# Mutations in a minibinder against a Vibrionaceae C40 family peptidase

The target was a C40 family peptidase from Vibrionaceae.

Target sequence: MISFAKQYLGTRYVWGGITPKGFDCSGFIQYVYKHFDIYIPRTTASYTQLFDKSIPLKKAKVGDLIIFTGTNLKIRKPGHAGIITEVKPGILKFIHSSSSKKHFGVTETSYYQSGYPKRFLTVIQMPNPSKREP

Starting binder sequence: GQSQGEQEALDKAADFLFPMMEEQMDEVLVQLEKVVAAQGPNSPEARALSRRLMRMKREFMRVVSVAMNQ

In silico complex, binder last:
């Protein structure tokens, strides 16, 4: 899953985008999980449908969905998200399509060195796609 | 022609502005999805929200184009 997602690093942000021609936040997430037959709702607002699978951040694994508020920290509803790409002591990274001018596209962010901890809502435990290799 | 300090302020403003415009469009999209579920995609209200959303997307693309050319 993660090697597939990383193929799209640098892909331009396009609002409403759901393909490699350009992604918005939830369009990128949907595109990656769909490749592995995992359904994700189209909009971040609908991510509340996934909250019954919430886990604590300390139990997060690579491939899990991390969900954030939007830019208004007082509104504790889903507004942004990413796919966790690395989990180690003191290290958490996620890949996402960001609308910020600095990235404006698919980028990997180091969680603890960013502004995202203040926006944290939850982690959703996602199925790990298995591949049988001979 | 902007000073270096003024250009840095504009760059930071654009980093904040783009996510805010994204969130405004996302809110209208949520409204549209609710109206489509209740009234169908061809109802007058659904069509009006769709036109509003397309105008907002065009404005976002213009703002991004201007900010990225500076």
């Amino acid at each position: 899953m993660i090697s597939f997602a990383k193929q799209y690093l640098g892909t331009r942000y396009v609002w409403g985008g759901i393909t490699p021609k350009g992604f918005d936040c939830s369009g990128f997430i949907q595109y990656v999980y769909k490749h592995f037959d995992i359904y994700i709702p189209r909009t971040t607002a609908s991510y509340t449908q996934l909250f019954d699978k919430s886990i604590p951040l300390k139990k997060a694994k690579v491939g899990d969905l991390i969900i954030f508020t939007g830019t208004n920290l007082k509104i504790r509803k889903p507004g942004h998200a990413g796919i966790i790409t690395e989990v180690k002591p003191g290290i958490l990274k996620f890949i996402h399509s960001s609308s910020s001018k600095k990235h404006f596209g698919v980028t990997e962010t180091s969680y603890y060195q960013s502004g995202y901890p203040k926006r944290f809502l939850t982690v959703i435990q996602m199925p790990n796609p298995s591949k049988r290799e001979p | 022609g902007q000073s270096q300090g003024e250009q840095e302020a504009l760059d930071k403003a654009a980093d904040f502005l783009f996510p805010m415009m994204e969130e405004q469009m996302d809110e209208v999209l949520v409204q549209l999805e609710k109206v489509v579920a209740a009234q169908g995609p061809n109802s007058p209200e659904a069509r009006a929200l769709s036109r509003r959303l397309m105008r907002m997307k065009r404005e976002f693309m213009r703002v991004v184009s201007v900010a990225m050319n500076q």

All structures and binding effects described here were computed, and would need experiments to confirm them.

## F18Y and E22L

Changing F to Y at position 18 and E to L at position 22, both in the binder's first helix, was predicted to weaken affinity greatly. Y18 still lay against target K101 and F104, but leucine could not make the hydrogen bonds that E22 had made to target Y13 and S99. Binder F60 also lost contact with target Y13 and W15. The missing hydrogen bonds were a plausible cause, though neither mutation was tested alone. The starting binder remained the working design.

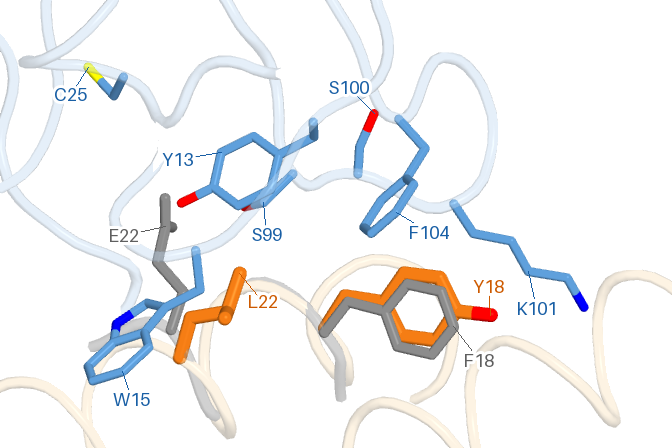
F18Y and E22L near target Y13, W15, S99, K101 and F104, with old side chains in gray, new ones in orange and target residues in blue. Throughout, dashed lines are the polar contacts of just the one model drawn; the discussion ignores those that don't recur across predictions.

## P19L

The mutant with P to L at position 19 was predicted to bind more tightly than the working design, and replaced it. Proline had rested against target S99 and S100, whereas leucine reached target T71. Binder D15 and V30 gained contacts with target S100 and T43, respectively. Proline lacks the backbone NH that a helix uses for hydrogen bonding, so removing it may also have let the first helix settle better.

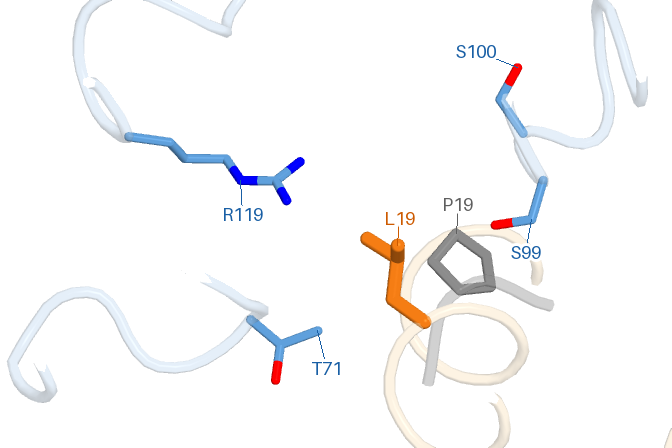
P19L beside target T71, S99, S100 and R119.

## L53Y

The second helix was modified by changing L to Y at position 53, and predicted affinity fell sharply. Leucine had sat against target W15, while tyrosine only grazed W15 and G16. Binder D26 and L29 lost their contacts with that tryptophan too, suggesting that the larger ring disturbed the fit around it. L53 was kept.

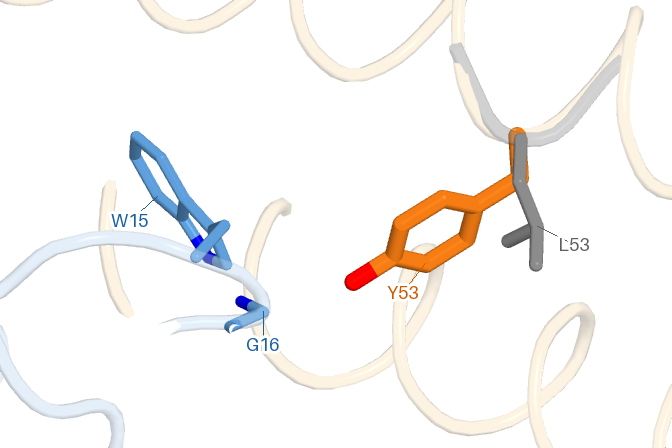
L53Y next to target W15 and G16.

## D11S

Changing D to S at position 11, early in the first helix, weakened predicted affinity. Aspartate had formed a salt bridge with target K101, which the short, uncharged serine hardly reached. A new contact between binder E33 and target R42 apparently did not compensate, and D11 stayed.

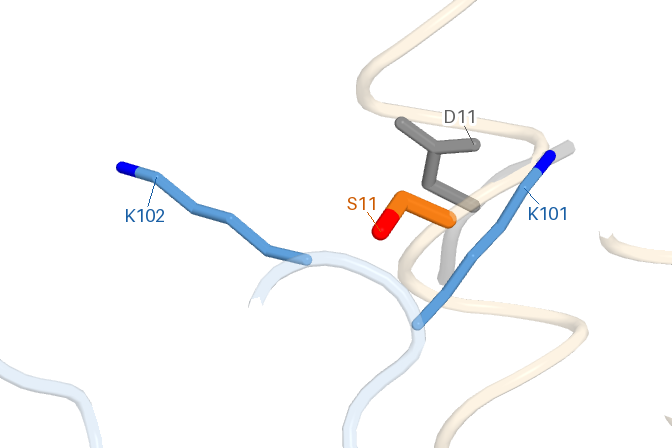
D11S with target K101 and K102.

## E23Q and A67L

The mutant with E to Q at position 23 and A to L at position 67 was predicted to bind about as tightly as the working design. In the first helix, Q23 lost contact with target G70 but kept the hydrogen bonds to target T71, which an amide can also make. Near the end of the second helix, position 67 bonded to target K101 through its own backbone with either side chain. Neither mutation was carried forward.

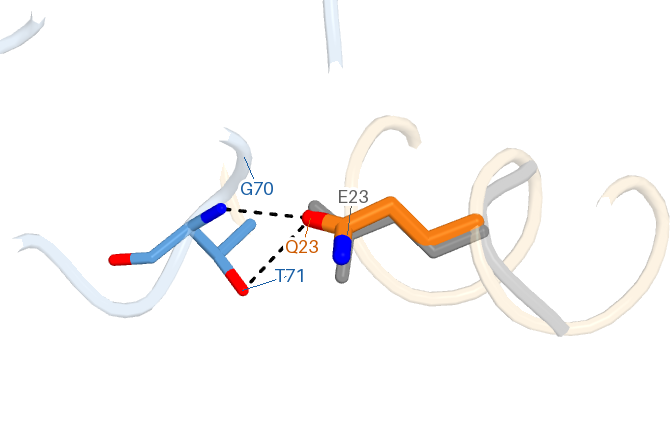
E23Q beside target G70 and T71.

## D26N and K57E

The binder was altered from D to N at position 26 and from K to E at position 57, and its computed affinity fell. N26, in the first helix, preserved the hydrogen bond to target W15. E57, in the second, still touched W15 but lost the bond to its backbone. Lysine can donate a hydrogen bond to a carbonyl and a carboxylate cannot, which may explain the decline, although the effects were not separated. Both mutations were dropped.

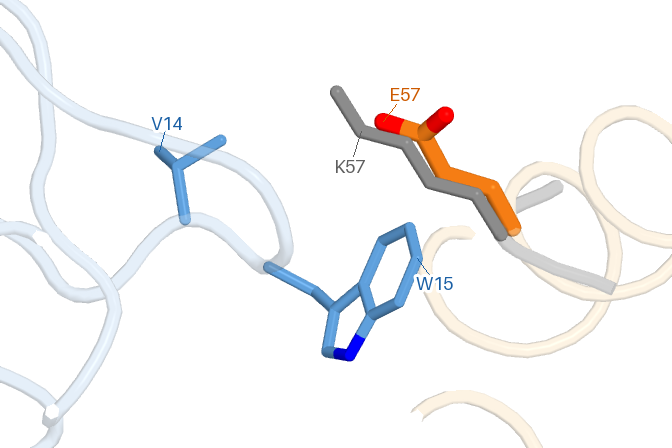
K57E near target V14 and W15.

## D11E and D26S

Changing D to E at position 11 together with D to S at position 26 was predicted to reduce affinity substantially. Despite keeping the charge, E11 lost the salt bridge to target K101 and found no lasting partner. Binder S26 only brushed target W15, without aspartate's hydrogen bond. Loosening the first helix at widely separated points may have added up, and the working design was unchanged.

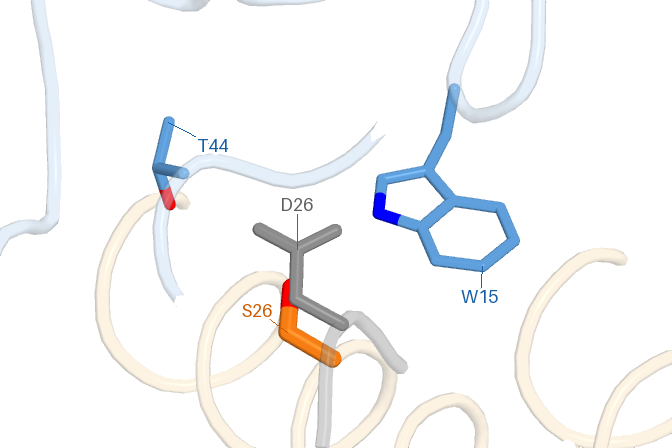
D26S with target W15 and T44.

## M68Y

The mutant with M to Y at position 68, at the end of the second helix, was predicted to bind far less tightly than the working design. Tyrosine retained methionine's contacts with target K101 and F104 and added a hydrogen bond to the K101 backbone. The contacts did not explain the loss. M68 was retained.

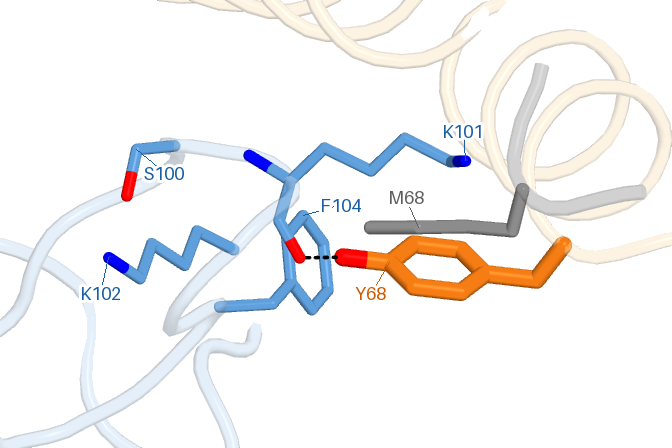
M68Y among target S100, K101, K102 and F104.

## Q7E

The first helix was modified by changing Q to E at position 7, and modelled affinity declined. Glutamine had only skimmed target K101, and glutamate made no persistent contact, despite carrying a charge opposite to the lysine's. So small a difference offered no clear explanation. Q7 stayed.

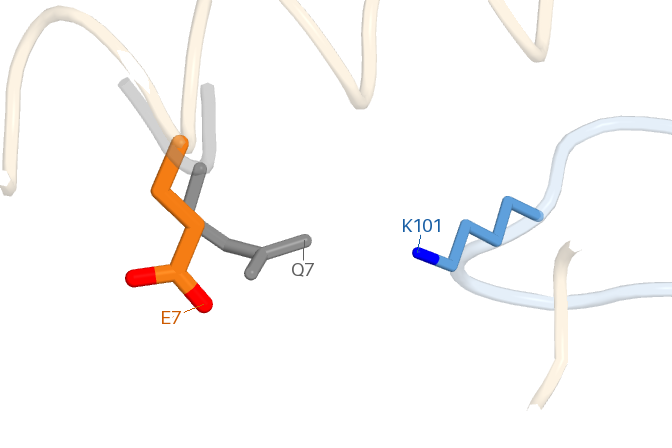
Q7E and target K101.

## E23D

Changing E to D at position 23 lowered predicted affinity. Glutamate had lain along target G70 and T71, hydrogen bonding to both the backbone and the side chain of T71. Aspartate, one methylene shorter, made only marginal contact with T71. Since the earlier glutamine had kept those bonds, reach seemed more important here than charge. E23 was kept.

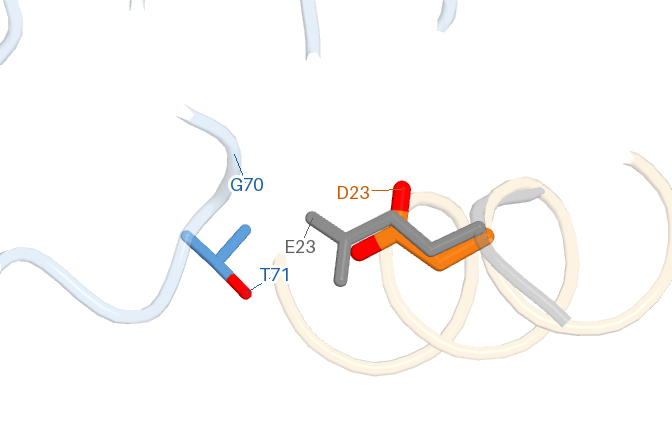
E23D next to target G70 and T71.

## L19E and D26E

The mutant with L to E at position 19 and D to E at position 26 was predicted to bind more tightly than the working design. E19 maintained the contact with target T71 and added a salt bridge to target R119. E26 gave up the bond to target W15 and instead lay against target T43 and T44, hydrogen bonding to the T44 side chain and the backbone of T44 and A45.

Those last residues sat at the start of a target helix, where free backbone NH groups often suit a carboxylate. Either mutation or both could have supplied the gain, and both entered the working design.

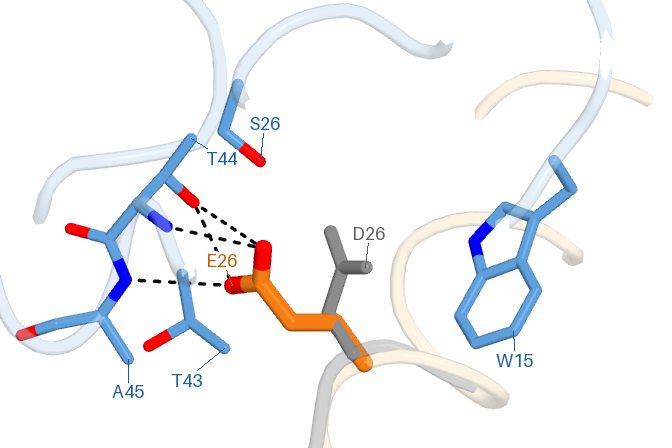
Binder mutation D26E among target W15, S26, T43, T44 and A45.

## F60I

The second helix was altered from F to I at position 60, and predicted affinity dropped steeply. Phenylalanine had spanned target Y13, W15 and F104, while isoleucine reached only W15. Binder K57 also lost its hold on W15, and binder E23 its contact with target G70. A smaller, branched side chain probably could not cover this aromatic patch, and F60 stayed.

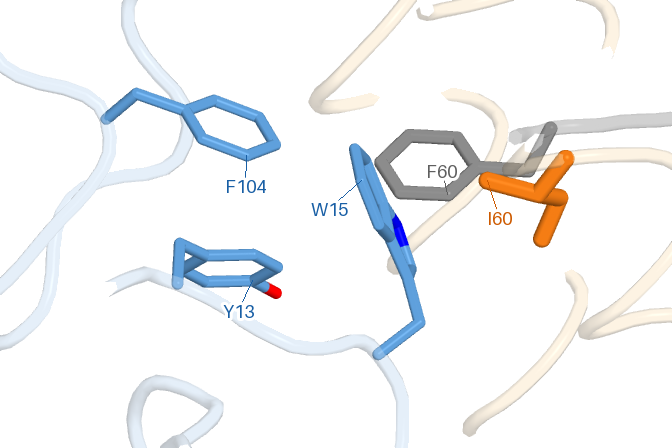
F60I with target Y13, W15 and F104.

## E22L and E26S

Changing E to L at position 22 and E to S at position 26 was predicted to weaken affinity. L22 remained against target Y13 and W15 but lacked the hydrogen bonds to target Y13 and S99. Binder S26 had no stable contact in place of those with target T43, T44 and A45, and nearby binder L29 and V30 lost touch with target W15 and T43, respectively. Lost polar bonds at either site could have been responsible. Neither mutation was adopted.

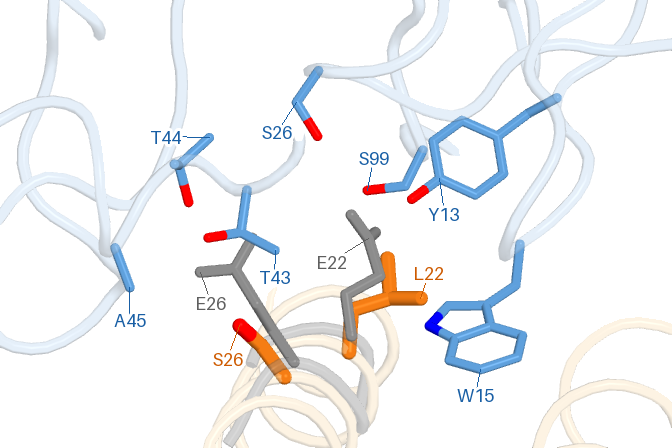
E22L and E26S near target Y13, W15, T43, T44, A45 and S99.

## D15Q and A67E

The mutant with D to Q at position 15 and A to E at position 67 was expected to bind much less tightly than the working design. Q15, in the first helix, still met target S100 but no longer bonded to the backbone of target K101. E67 kept its own backbone bond to K101. Binder F18, E23 and F60 lost packing against target K101, T71 and F104, respectively, suggesting a broader shift that could not be assigned to either mutation. Both were discarded.

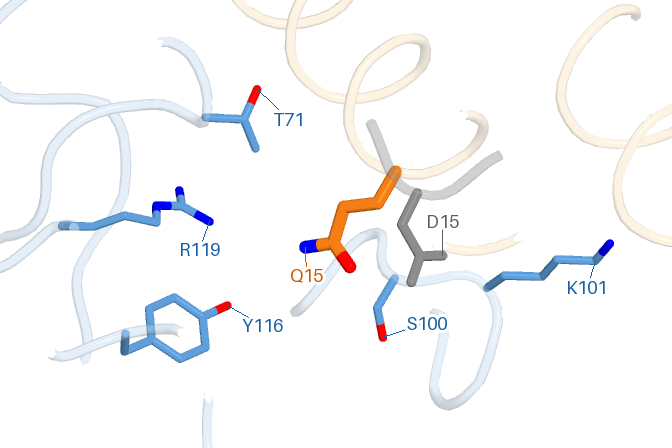
D15Q with target T71, S100, K101, Y116 and R119.

## E33Q

The first helix was modified by changing E to Q at position 33, and computed affinity held about steady. Both side chains made only glancing contact with target R42 and T43, so the charge probably contributed little at this edge of the interface. The working design kept E33.

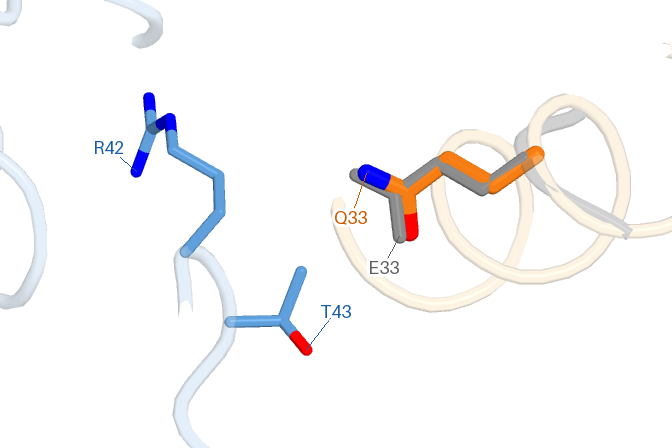
E33Q beside target R42 and T43.

## L53F

Changing L to F at position 53 weakened predicted affinity severely. Phenylalanine still touched target W15, but binder K57 lost both its packing against that residue and its bond to the W15 backbone. As with tyrosine, an aromatic ring here seemed to displace other binder residues from the tryptophan. L53 was again kept.

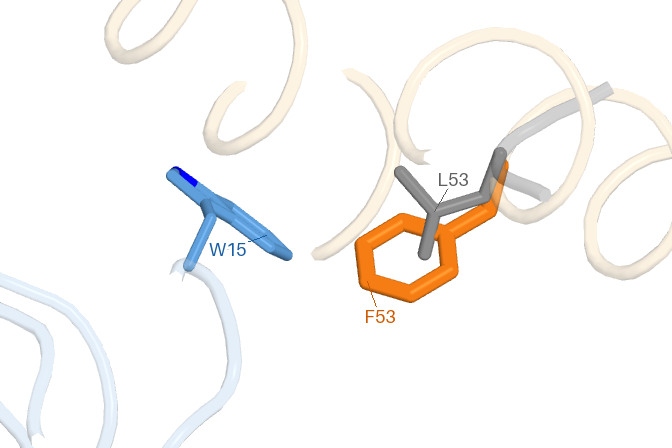
L53F next to target W15.

## The final design: P19E and D26E

The best design differed from the start by P to E at position 19, reached by way of leucine, and D to E at position 26. It was predicted to bind far better than the starting binder, and its interface was modelled with confidence.

Final binder sequence: GQSQGEQEALDKAADFLFEMMEEQMEEVLVQLEKVVAAQGPNSPEARALSRRLMRMKREFMRVVSVAMNQ

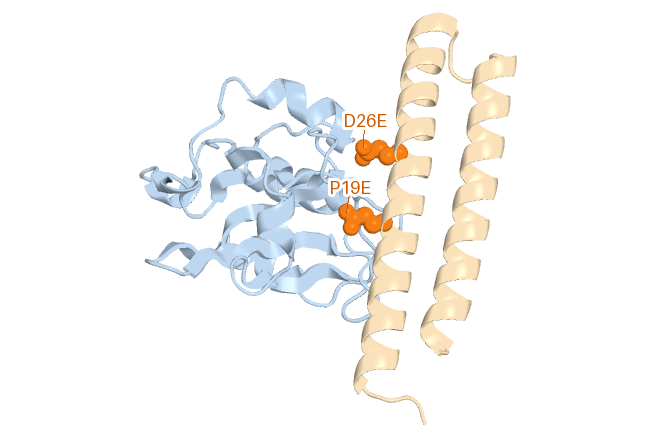
The whole final complex, with the target in pale blue, the binder in pale orange and the changed side chains, E19 and E26, as orange spheres.

## What the predictions favored against this target

The predictions favored a closely fitted, largely nonpolar surface over target Y13, W15 and F104. Binder F60 spanned this patch, with M25, L29, L53 and K57 around the tryptophan and F18, V64 and M68 against the target's phenylalanine. Isoleucine at 60, aromatic rings at 53 and tyrosine at 68 were all strongly disfavored.

Along the first helix, they favored polar side chains of a suitable length. Aspartates at 11 and 15 engaged target K101. Glutamate reached target R119 from position 19, Y13 and S99 from 22, T71 from 23, and T44 and A45 from 26. Glutamine appeared tolerable at 23, and at the peripheral position 33.

Changes to avoid included proline at 19, aspartate at 23, serine at 11 and glutamate at 7. Mutants that stripped hydrogen bonds from 15, 22, 26 or 57 without replacing them also had weaker predicted binding, although that evidence came only from paired mutations.